User: How does a helical binder grip a surface made mostly of loops, where exposed backbone and polar side chains lie among prolines and aromatic rings? The target is a YbhB/YbcL family Raf kinase inhibitor-like protein from Propionibacteriaceae, and the design is an 89-residue minibinder.

Target: MKVPQPRLTRTMTVSSPAFTDGGPIPARFTCQGEGLSPALTWAGAPAAAVELALVVSDPDAPHGTFLHWLVTGIAPRDGRLPEGAAPTGSRELPNSARTPGWFAPCPPSGTHRYIFAVHAVDRRLRGESSQHVLDEIADHTIAWGSLTGLVRAR

Starting design: RDEFEEYVEYYFGQAYQAYRKRLKKFGPEILEELKEEFKKKLKKEFKKNKDNDELLKDSADVFAFTQKIFLKVLSKYKKKYKKEKKRKV

Predicted structure:
Amino acid sequence: MKVPQPRLTRTMTVSSPAFTDGGPIPARFTCQGEGLSPALTWAGAPAAAVELALVVSDPDAPHGTFLHWLVTGIAPRDGRLPEGAAPTGSRELPNSARTPGWFAPCPPSGTHRYIFAVHAVDRRLRGESSQHVLDEIADHTIAWGSLTGLVRAR
Amino acid sequence: RDEFEEYVEYYFGQAYQAYRKRLKKFGPEILEELKEEFKKKLKKEFKKNKDNDELLKDSADVFAFTQKIFLKVLSKYKKKYKKEKKRKV
């Protein structure tokens, strides 16, 4: 899948109590454990934002970027979510395994990056497919931020 | 680094996690045979499709393609496991 790569300077922050940026993701959030989505916190949504989107991807996948989680309809303000849940009122779109929701990281070899990006967009996201929504995010992002976690294969 | 082996390992890992509970019911010997048969069939199919840009440019389509192969192998080994269980009785 083709995920947004904004040229904008990152002005939003994305963090997790579970791991630091560039650090290892605990096994409980991967196929090596329970496979829950990690808790997340974001801040810095601009006043012009209409909606936030969460895009979690593996750019190290062998046949193009693997989409692990696509969440839209997130309130356009600072927020957080607990592990294993999506934001209230949000929409979870199909991941690259063609199922809605979180697909746990499961690299078969090496170390893969998992990028948790939050995008503030100035239009509602209405695409009927995940790729159409990703294209809308790319076209309408006015602010963004990201958190990168690492998963090493066992 | 063998690029093809990385593809095989990646898509086997993804398929294994989707069917982990069913696969844990096999003994380790049968599971290893299933794993090798899947890798063999996947290698054959990727070689046949190495120039298929439409398939190889979309991770979701490649995932669906590998899942279809895995389910065929899984079905074969479910039958084999049932036969071996009966012969032990």
């Amino acid at each position: 899948m083709k995920v947004p790569q904004p040229r904008l300077t990152r002005t939003m922050t994305v963090s997790s109590p579970a791991f630091t940026d560039g650090g290892p993701i605990p096994a409980r959030f991967t196929c090596q454990g329970e496979g829950l989505s990690p808790a997340l916190t974001w801040a810095g949504a601009p006043a012009a934002a209409v909606e936030l989107a969460l895009v979690v991807s593996d750019p190290d996948a062998p046949h193009g970027t693997f989409l692990h989680w696509l969440v839209t309809g997130i309130a356009p303000r600072d927020g957080r979510l607990p592990e294993g849940a999506a934001p209230t009122g949000s929409r979870e779109l199909p991941n690259s395994a063609r199922t809605p929701g979180w697909f746990a990281p499961c690299p078969p070899s090496g170390t893969h990056r998992y990028i948790f990006a939050v995008h503030a967009v100035d239009r509602r996201l209405r695409g009927e497919s995940s790729q159409h929504v990703l294209d809308e995010i790319a076209d309408h992002t006015i602010a963004w931020g990201s958190l990168t976690g690492l998963v090493r294969a066992r | 680094r063998d690029e093809f082996e990385e593809y095989v390992e990646y898509y086997f890992g993804q398929a294994y996690q989707a069917y982990r509970k069913r696969l844990k019911k096999f003994g380790p010997e049968i599971l290893e045979e299933l794993k090798e048969e899947f890798k063999k069939k996947l290698k054959k199919e990727f070689k046949k499709n190495k120039d298929n840009d439409e398939l190889l440019k979309d991770s979701a389509d490649v995932f669906a393609f590998t899942q279809k192969i895995f389910l065929k192998v899984l079905s074969k080994y479910k039958k084999k496991y049932k036969k071996e269980k009966k012969r032990k009785v």

Model: It has to cover nonpolar surface while replacing the hydrogen bonds that buried polar groups lose with water. Every structure and binding outcome here is predicted from a model of the interface, not measured.

User: In the first trial, could the binder edits Tyr7→Phe/Gln17→Lys weaken the interaction?

Model: Yes, they are predicted to weaken it. They remove a hydroxyl and add a positive charge on helix 1. Neither design settles into a reliable pose, so contacts cannot explain the loss. The start remains the running best.

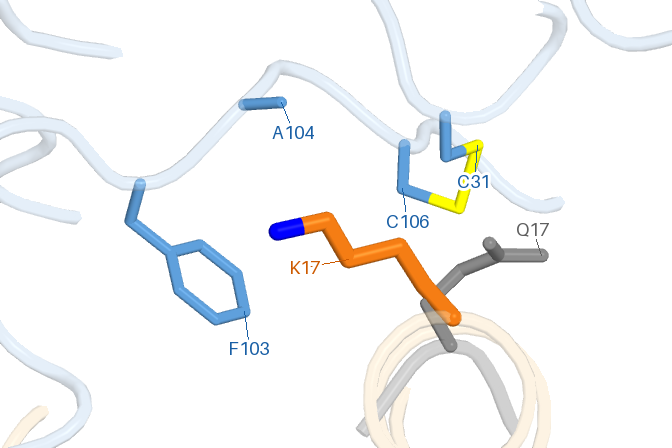
Gln17→Lys with target Cys31, Phe103, Ala104 and Cys106, the old side chain in gray, the new in orange and target residues in blue. Only one of the repeated predictions is pictured each time, with dashes for its possible hydrogen bonds; a bond that most other predictions lack is treated as absent in the text.

User: Does Ser59→Phe/Asp61→Arg bring stronger binding than the running best?

Model: No, predicted binding weakens. Helix 4 gains a bulky ring and a reversed charge, but with no dependable placement before or after, the cause is unclear.

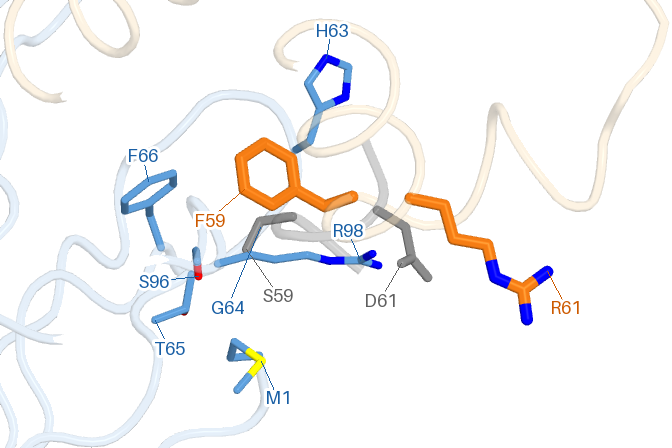
Ser59→Phe/Asp61→Arg with target Met1, His63 through Phe66, Ser96 and Arg98.

User: Is the binder worse after Glu9→Asp/Leu56→Phe?

Model: No, it is predicted to bind far better, and both edits carry forward. A credible pose now appears, with the shorter Asp9 on helix 1 against target Pro108 and Phe56 on helix 3 against target His63. A flat ring may suit that histidine better than leucine does, though either edit could be responsible.

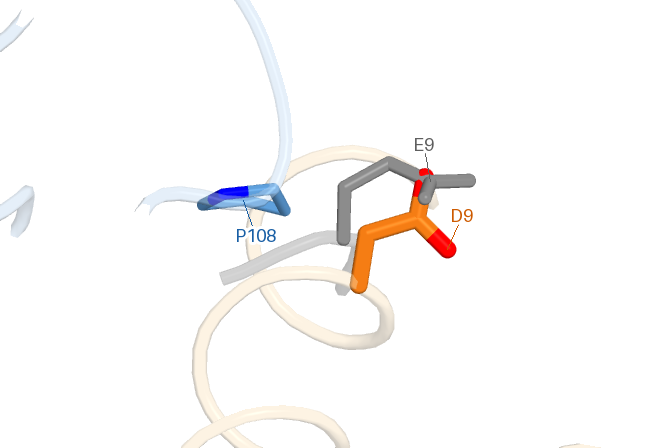
Glu9→Asp with target Pro108.

User: Predict the effect of Tyr7→Ile/Tyr11→Asp/Lys57→Ser on complex formation.

Model: It is predicted to be strongly disfavoured. In the running best, both helix 1 tyrosines lie against target Pro62 and His63. Tyr11 also hydrogen-bonds to that histidine, which Lys57 only grazes. The variant has no reliable pose, perhaps because it strips too much cover from this loop and puts a carboxylate beside it.

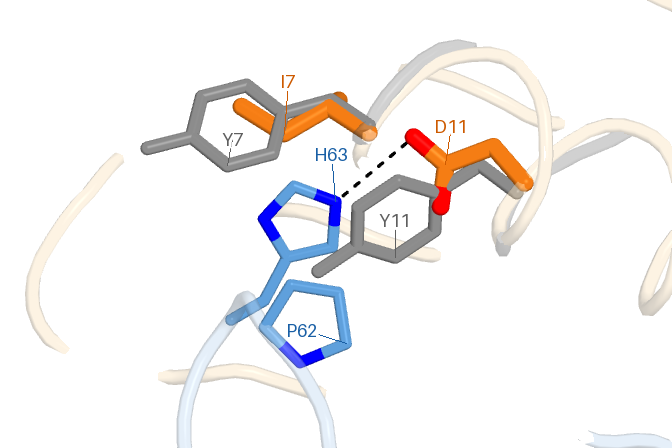
Tyr7→Ile/Tyr11→Asp with target Pro62 and His63.

User: Would Tyr7→Ser/Asp58→Pro/Ser59→Thr be expected to raise or lower binding?

Model: Lower it sharply, by prediction, and the pose becomes uncertain. Binder Asp58, in the loop before helix 4, hydrogen-bonds to the backbone of target Met1, while Ser59 bonds to the backbone of target His63, Gly64 and Thr65. Proline and a branched threonine could distort this arrangement, and serine at position 7 offers little packing surface.

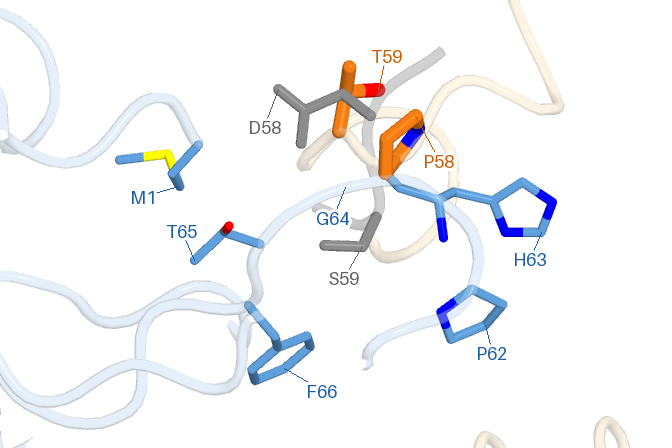
Asp58→Pro/Ser59→Thr laid onto the earlier design's pose, with target Met1 and Pro62 through Phe66.

User: Pick the word for binding after Arg1→Tyr/Lys57→Arg: stronger or weaker?

Model: Weaker, in the prediction. Binder position 1 makes no lasting target contact as either residue, and position 57 on helix 3 only brushes target His63 in both designs. The contacts do not explain this result.

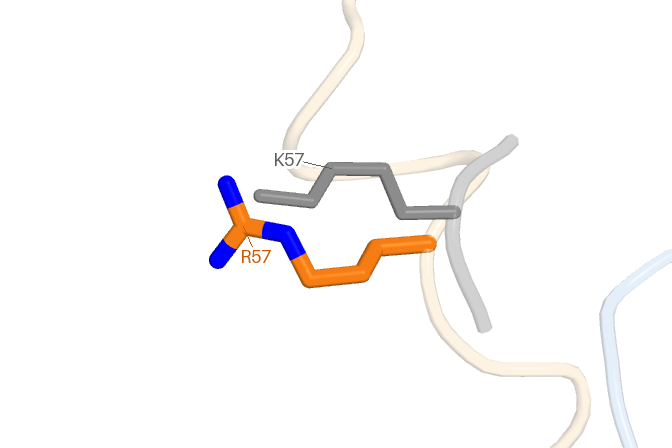
Lys57→Arg, with no target residue near enough to draw.

User: Could Tyr7→Phe/Phe56→His/Phe63→Met weaken the interaction?

Model: Yes, a large weakening is predicted, with no trustworthy pose left. Binder Tyr7 and Phe56 both meet target His63, while binder Phe63 on helix 4 rests on target Ala97. A more polar ring at 56 and a flexible chain at 63 may fit less snugly, but this trial cannot separate the edits.

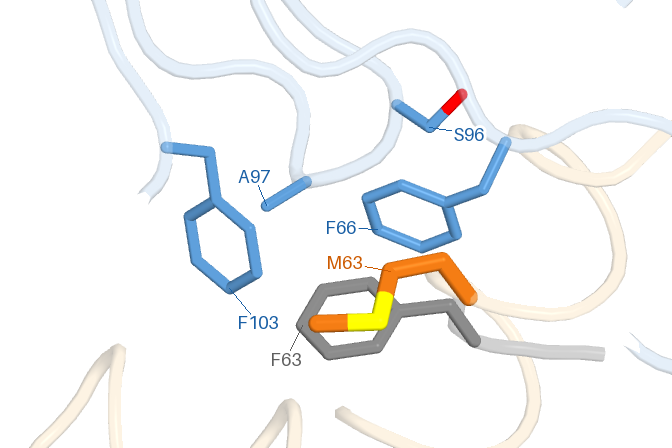
Phe63→Met with target Phe66, Ser96, Ala97 and Phe103.

User: Does Tyr11→Asn/Asp58→Asn bring stronger binding?

Model: No, modelled binding weakens greatly and the binder loses its defined placement. Asparagine is probably too short to replace Tyr11's packing on target Pro62 and His63 and its hydrogen bond to the latter. Neutralising binder Asp58 may also alter its bond to target Met1.

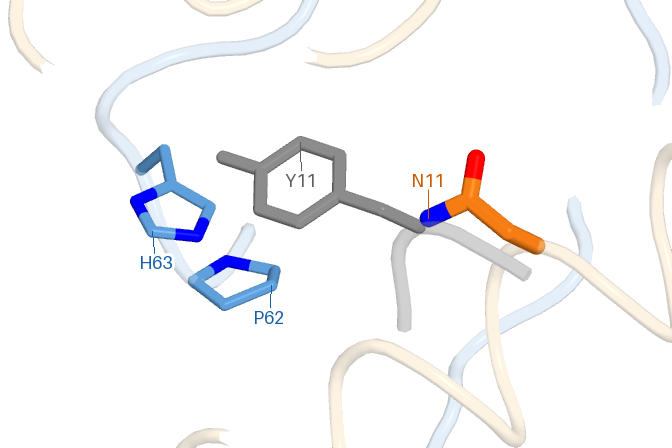
Tyr11→Asn with target Pro62 and His63.

User: Is the binder worse than the running best after Gln14→Glu/Arg20→Lys?

Model: Yes, it is predicted to bind far worse, without a settled pose. On helix 1, Gln14 lies against target Phe103 and hydrogen-bonds to the backbone of target Cys106, while Arg20 bonds to the backbone of target Cys31 and Gly33. The edits look conservative, but glutamate lacks the amide's donor and lysine lacks arginine's broad spread of donors. Either loss could matter against backbone carbonyls.

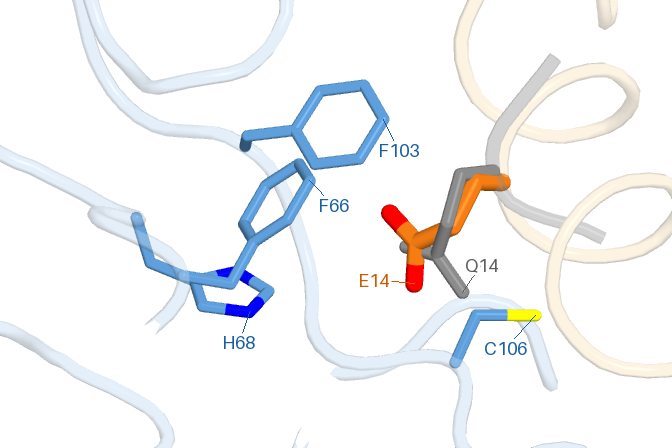
Gln14→Glu with target Phe66, His68, Phe103 and Cys106.

User: What is predicted for complex formation with Ala18→Leu/Ser59→Tyr?

Model: It is predicted to be heavily disfavoured, and no convincing pose remains. Ala18 on helix 1 sits against target Phe103, and Ser59 nestles against target His63 through Thr65. Both replacements are much larger, so crowding is a plausible cause.

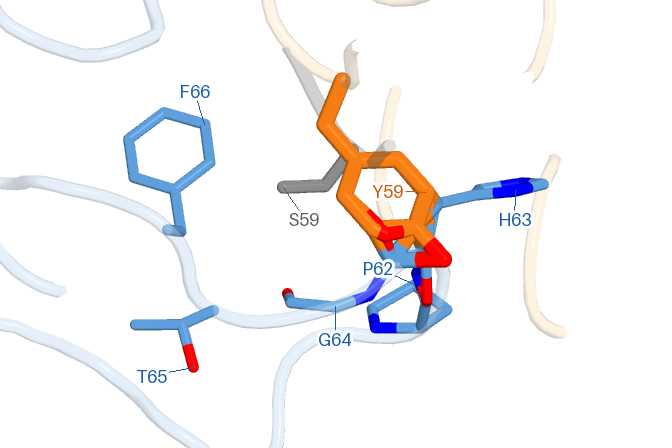
Ser59→Tyr with target Pro62 through Phe66.

User: Relative to the running best, would Ser59→Asn/Gln67→Glu raise or lower binding?

Model: It is expected to raise it, and this becomes the running best. Asn59 keeps serine's contacts, adds a hydrogen bond to the backbone of target Pro62 and reaches target Phe66. Its amide seems well matched to the loop's exposed backbone. Further along helix 4, position 67 trades a faint contact with target Ala97 for one with target Arg98, where the negative charge may also help.

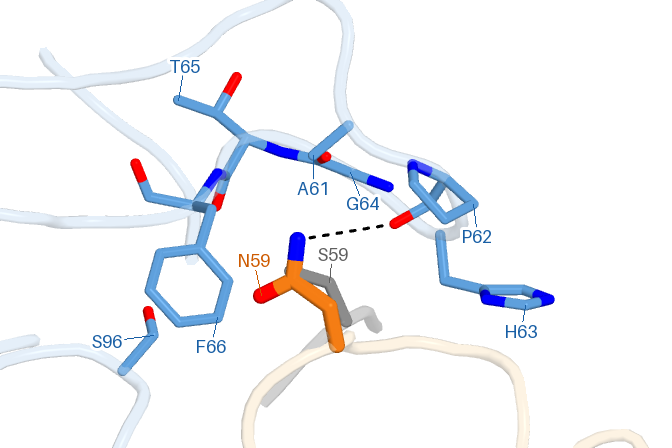
Ser59→Asn with target Ala61 through Phe66 and Ser96.

User: Stronger or weaker with Phe56→Ala/Phe63→Ile?

Model: Much weaker, as modelled. The binder gives up the rings that rest on target His63 and Ala97, and its placement becomes unreliable. Lost packing is a likely reason, although the share of each edit is unknown.

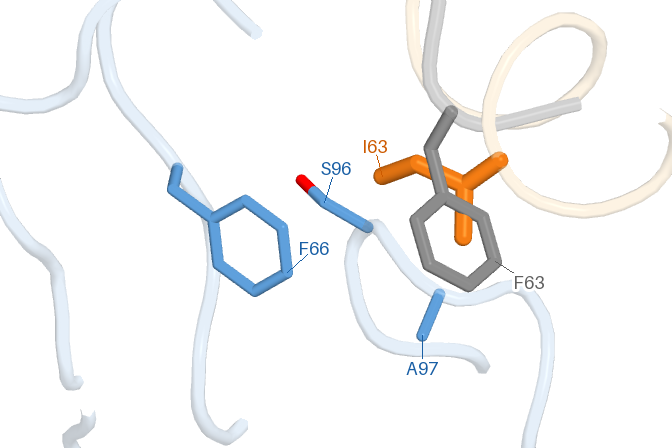
Phe63→Ile with target Phe66, Ser96 and Ala97.

User: Could Arg1→Lys/Phe56→Trp weaken the interaction?

Model: Yes, it is predicted to weaken it severely, leaving no clear pose. Binder Arg1 has no persistent target contact, so suspicion falls on position 56. Tryptophan may be too large for the space phenylalanine occupies beside target His63.

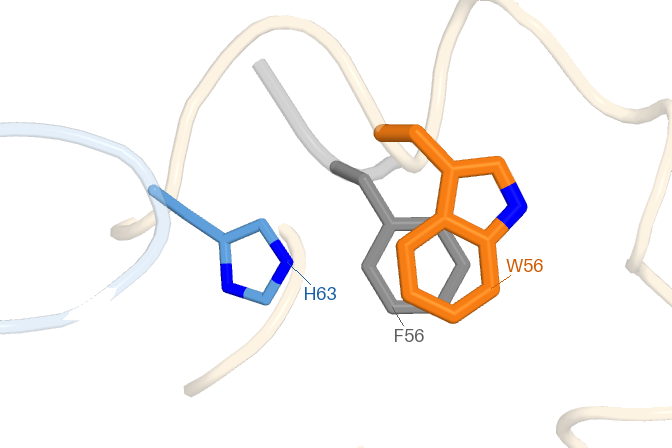
Phe56→Trp laid onto the earlier design's pose, with target His63.

User: Does Tyr7→Leu/Gly13→Gln/Gln17→Leu bring stronger binding?

Model: Yes, stronger binding is predicted, and all these helix 1 edits carry forward. Leu7 retains the packing on target Pro62 and His63, so a ring is not essential there. Where Gly13 only skims target Cys106, Gln13 lies against it and target Pro108. Leu17 keeps glutamine's contacts with target Cys31, Phe103 and Cys106 and adds Ala104. Binder Arg20 also gains a hydrogen bond to the backbone of target Glu34. Fuller cover of this nonpolar patch may explain the gain, but no edit is isolated.

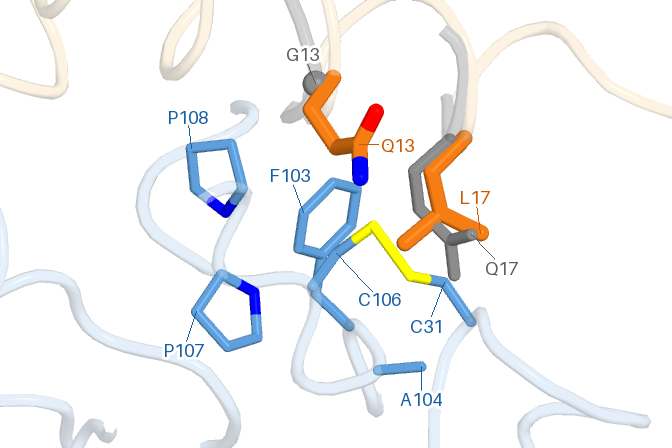
Gly13→Gln/Gln17→Leu with target Cys31, Phe103, Ala104 and Cys106 through Pro108.

User: Is the binder worse after Arg1→Lys/Tyr11→Phe?

Model: Yes, it is predicted to bind far worse. Position 1 still has no stable contact. Phe11 loses tyrosine's hydrogen bond to target His63 and its packing on Pro62 and His63, and only grazes target Phe66. Binder Arg20 and Asn59 lose their bonds to target Glu34 and Pro62 respectively, and the bonding around target His63 rearranges. A new contact between binder Tyr10 and target His112 does not compensate. The tyrosine hydroxyl probably helps hold the interface in register.

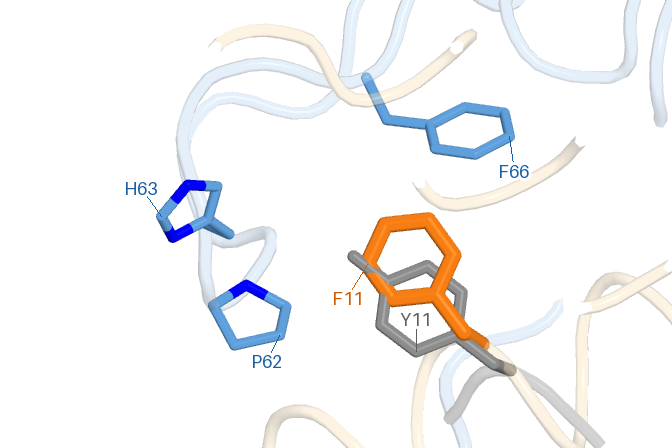
Tyr11→Phe with target Pro62, His63 and Phe66.

User: Predict how Tyr10→Pro/Arg20→Val affects complex formation.

Model: It is predicted to be strongly disfavoured, with no dependable pose. Tyr10 spans target Ala61, Pro62, Phe66 and Pro108, and Arg20 bonds to the backbone of target Cys31, Gly33 and Glu34. Proline removes the aromatic ring and may kink helix 1, while valine's side chain cannot form hydrogen bonds.

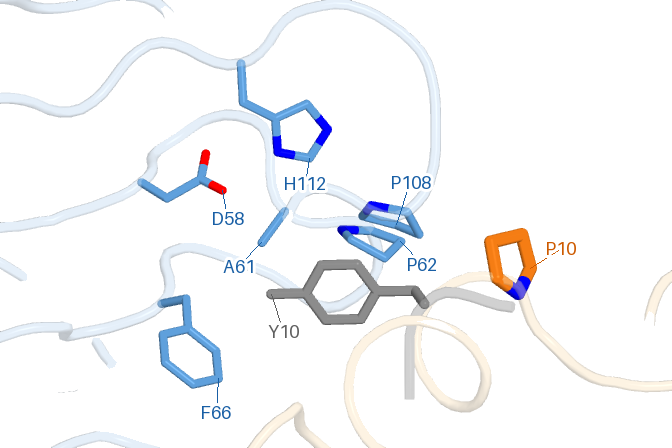
Tyr10→Pro with target Asp58, Ala61, Pro62, Phe66, Pro108 and His112.

User: Would Asp53→Glu/Val62→Leu raise or lower binding?

Model: It is expected to lower it greatly. Position 53 on helix 3 has no steady partner on the target either way. Val62 on helix 4 sits against target His63, whereas Leu62 hardly meets it. Binder Tyr11 also loses its hold on target Pro62 and His63, although Tyr10 and Gln14 pick up target His112 and Phe66 respectively. The longer leucine may shift how the binder sits around the loop.

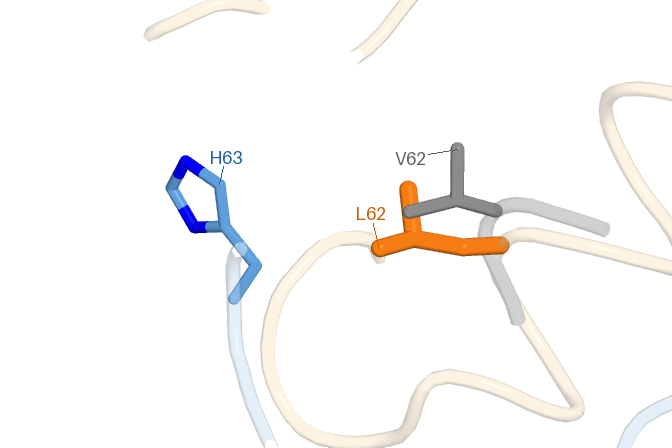
Val62→Leu with target His63.

User: Which design is best overall?

Model: The one carrying Tyr7→Leu/Glu9→Asp/Gly13→Gln/Gln17→Leu/Leu56→Phe/Ser59→Asn/Gln67→Glu. It is predicted to bind far better than the start, with a confidently modelled interface.

Final design: RDEFEELVDYYFQQAYLAYRKRLKKFGPEILEELKEEFKKKLKKEFKKNKDNDELFKDNADVFAFTEKIFLKVLSKYKKKYKKEKKRKV

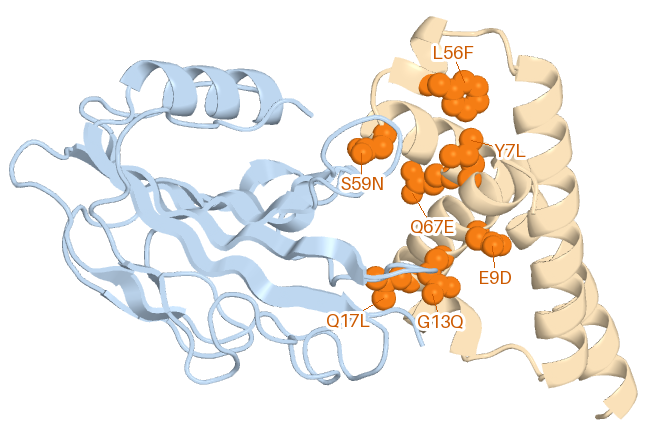
The whole final complex, with the target in pale blue, the binder in pale orange and side chains that differ from the start as orange spheres.

User: What does this target want from a binder?

Model: The predictions favour a close fit around target Pro62 and His63. On the binder, that means tyrosine at 11 for packing and hydrogen bonding, leucine or tyrosine at 7, phenylalanine at 56, a compact valine at 62 and a small polar residue at 59, preferably asparagine, to meet the loop's backbone.

They also favour covering the patch around target Phe103, Cys106 and Pro108 with binder Asp9, Tyr10, Gln13, Gln14, Leu17 and a small Ala18. Binder Arg20 and Asp58 bond to target backbone, binder Phe63 covers target Ala97, and binder Asp61 forms a salt bridge with target Arg98.

They argue against large rings at binder position 59, extra bulk at 18, 56 or 62, loss of the Tyr11 hydroxyl or the rings at 56 and 63, fewer hydrogen-bond donors at 14 and 20, and proline at the interface. Because every trial combines edits, each single-position preference remains an inference.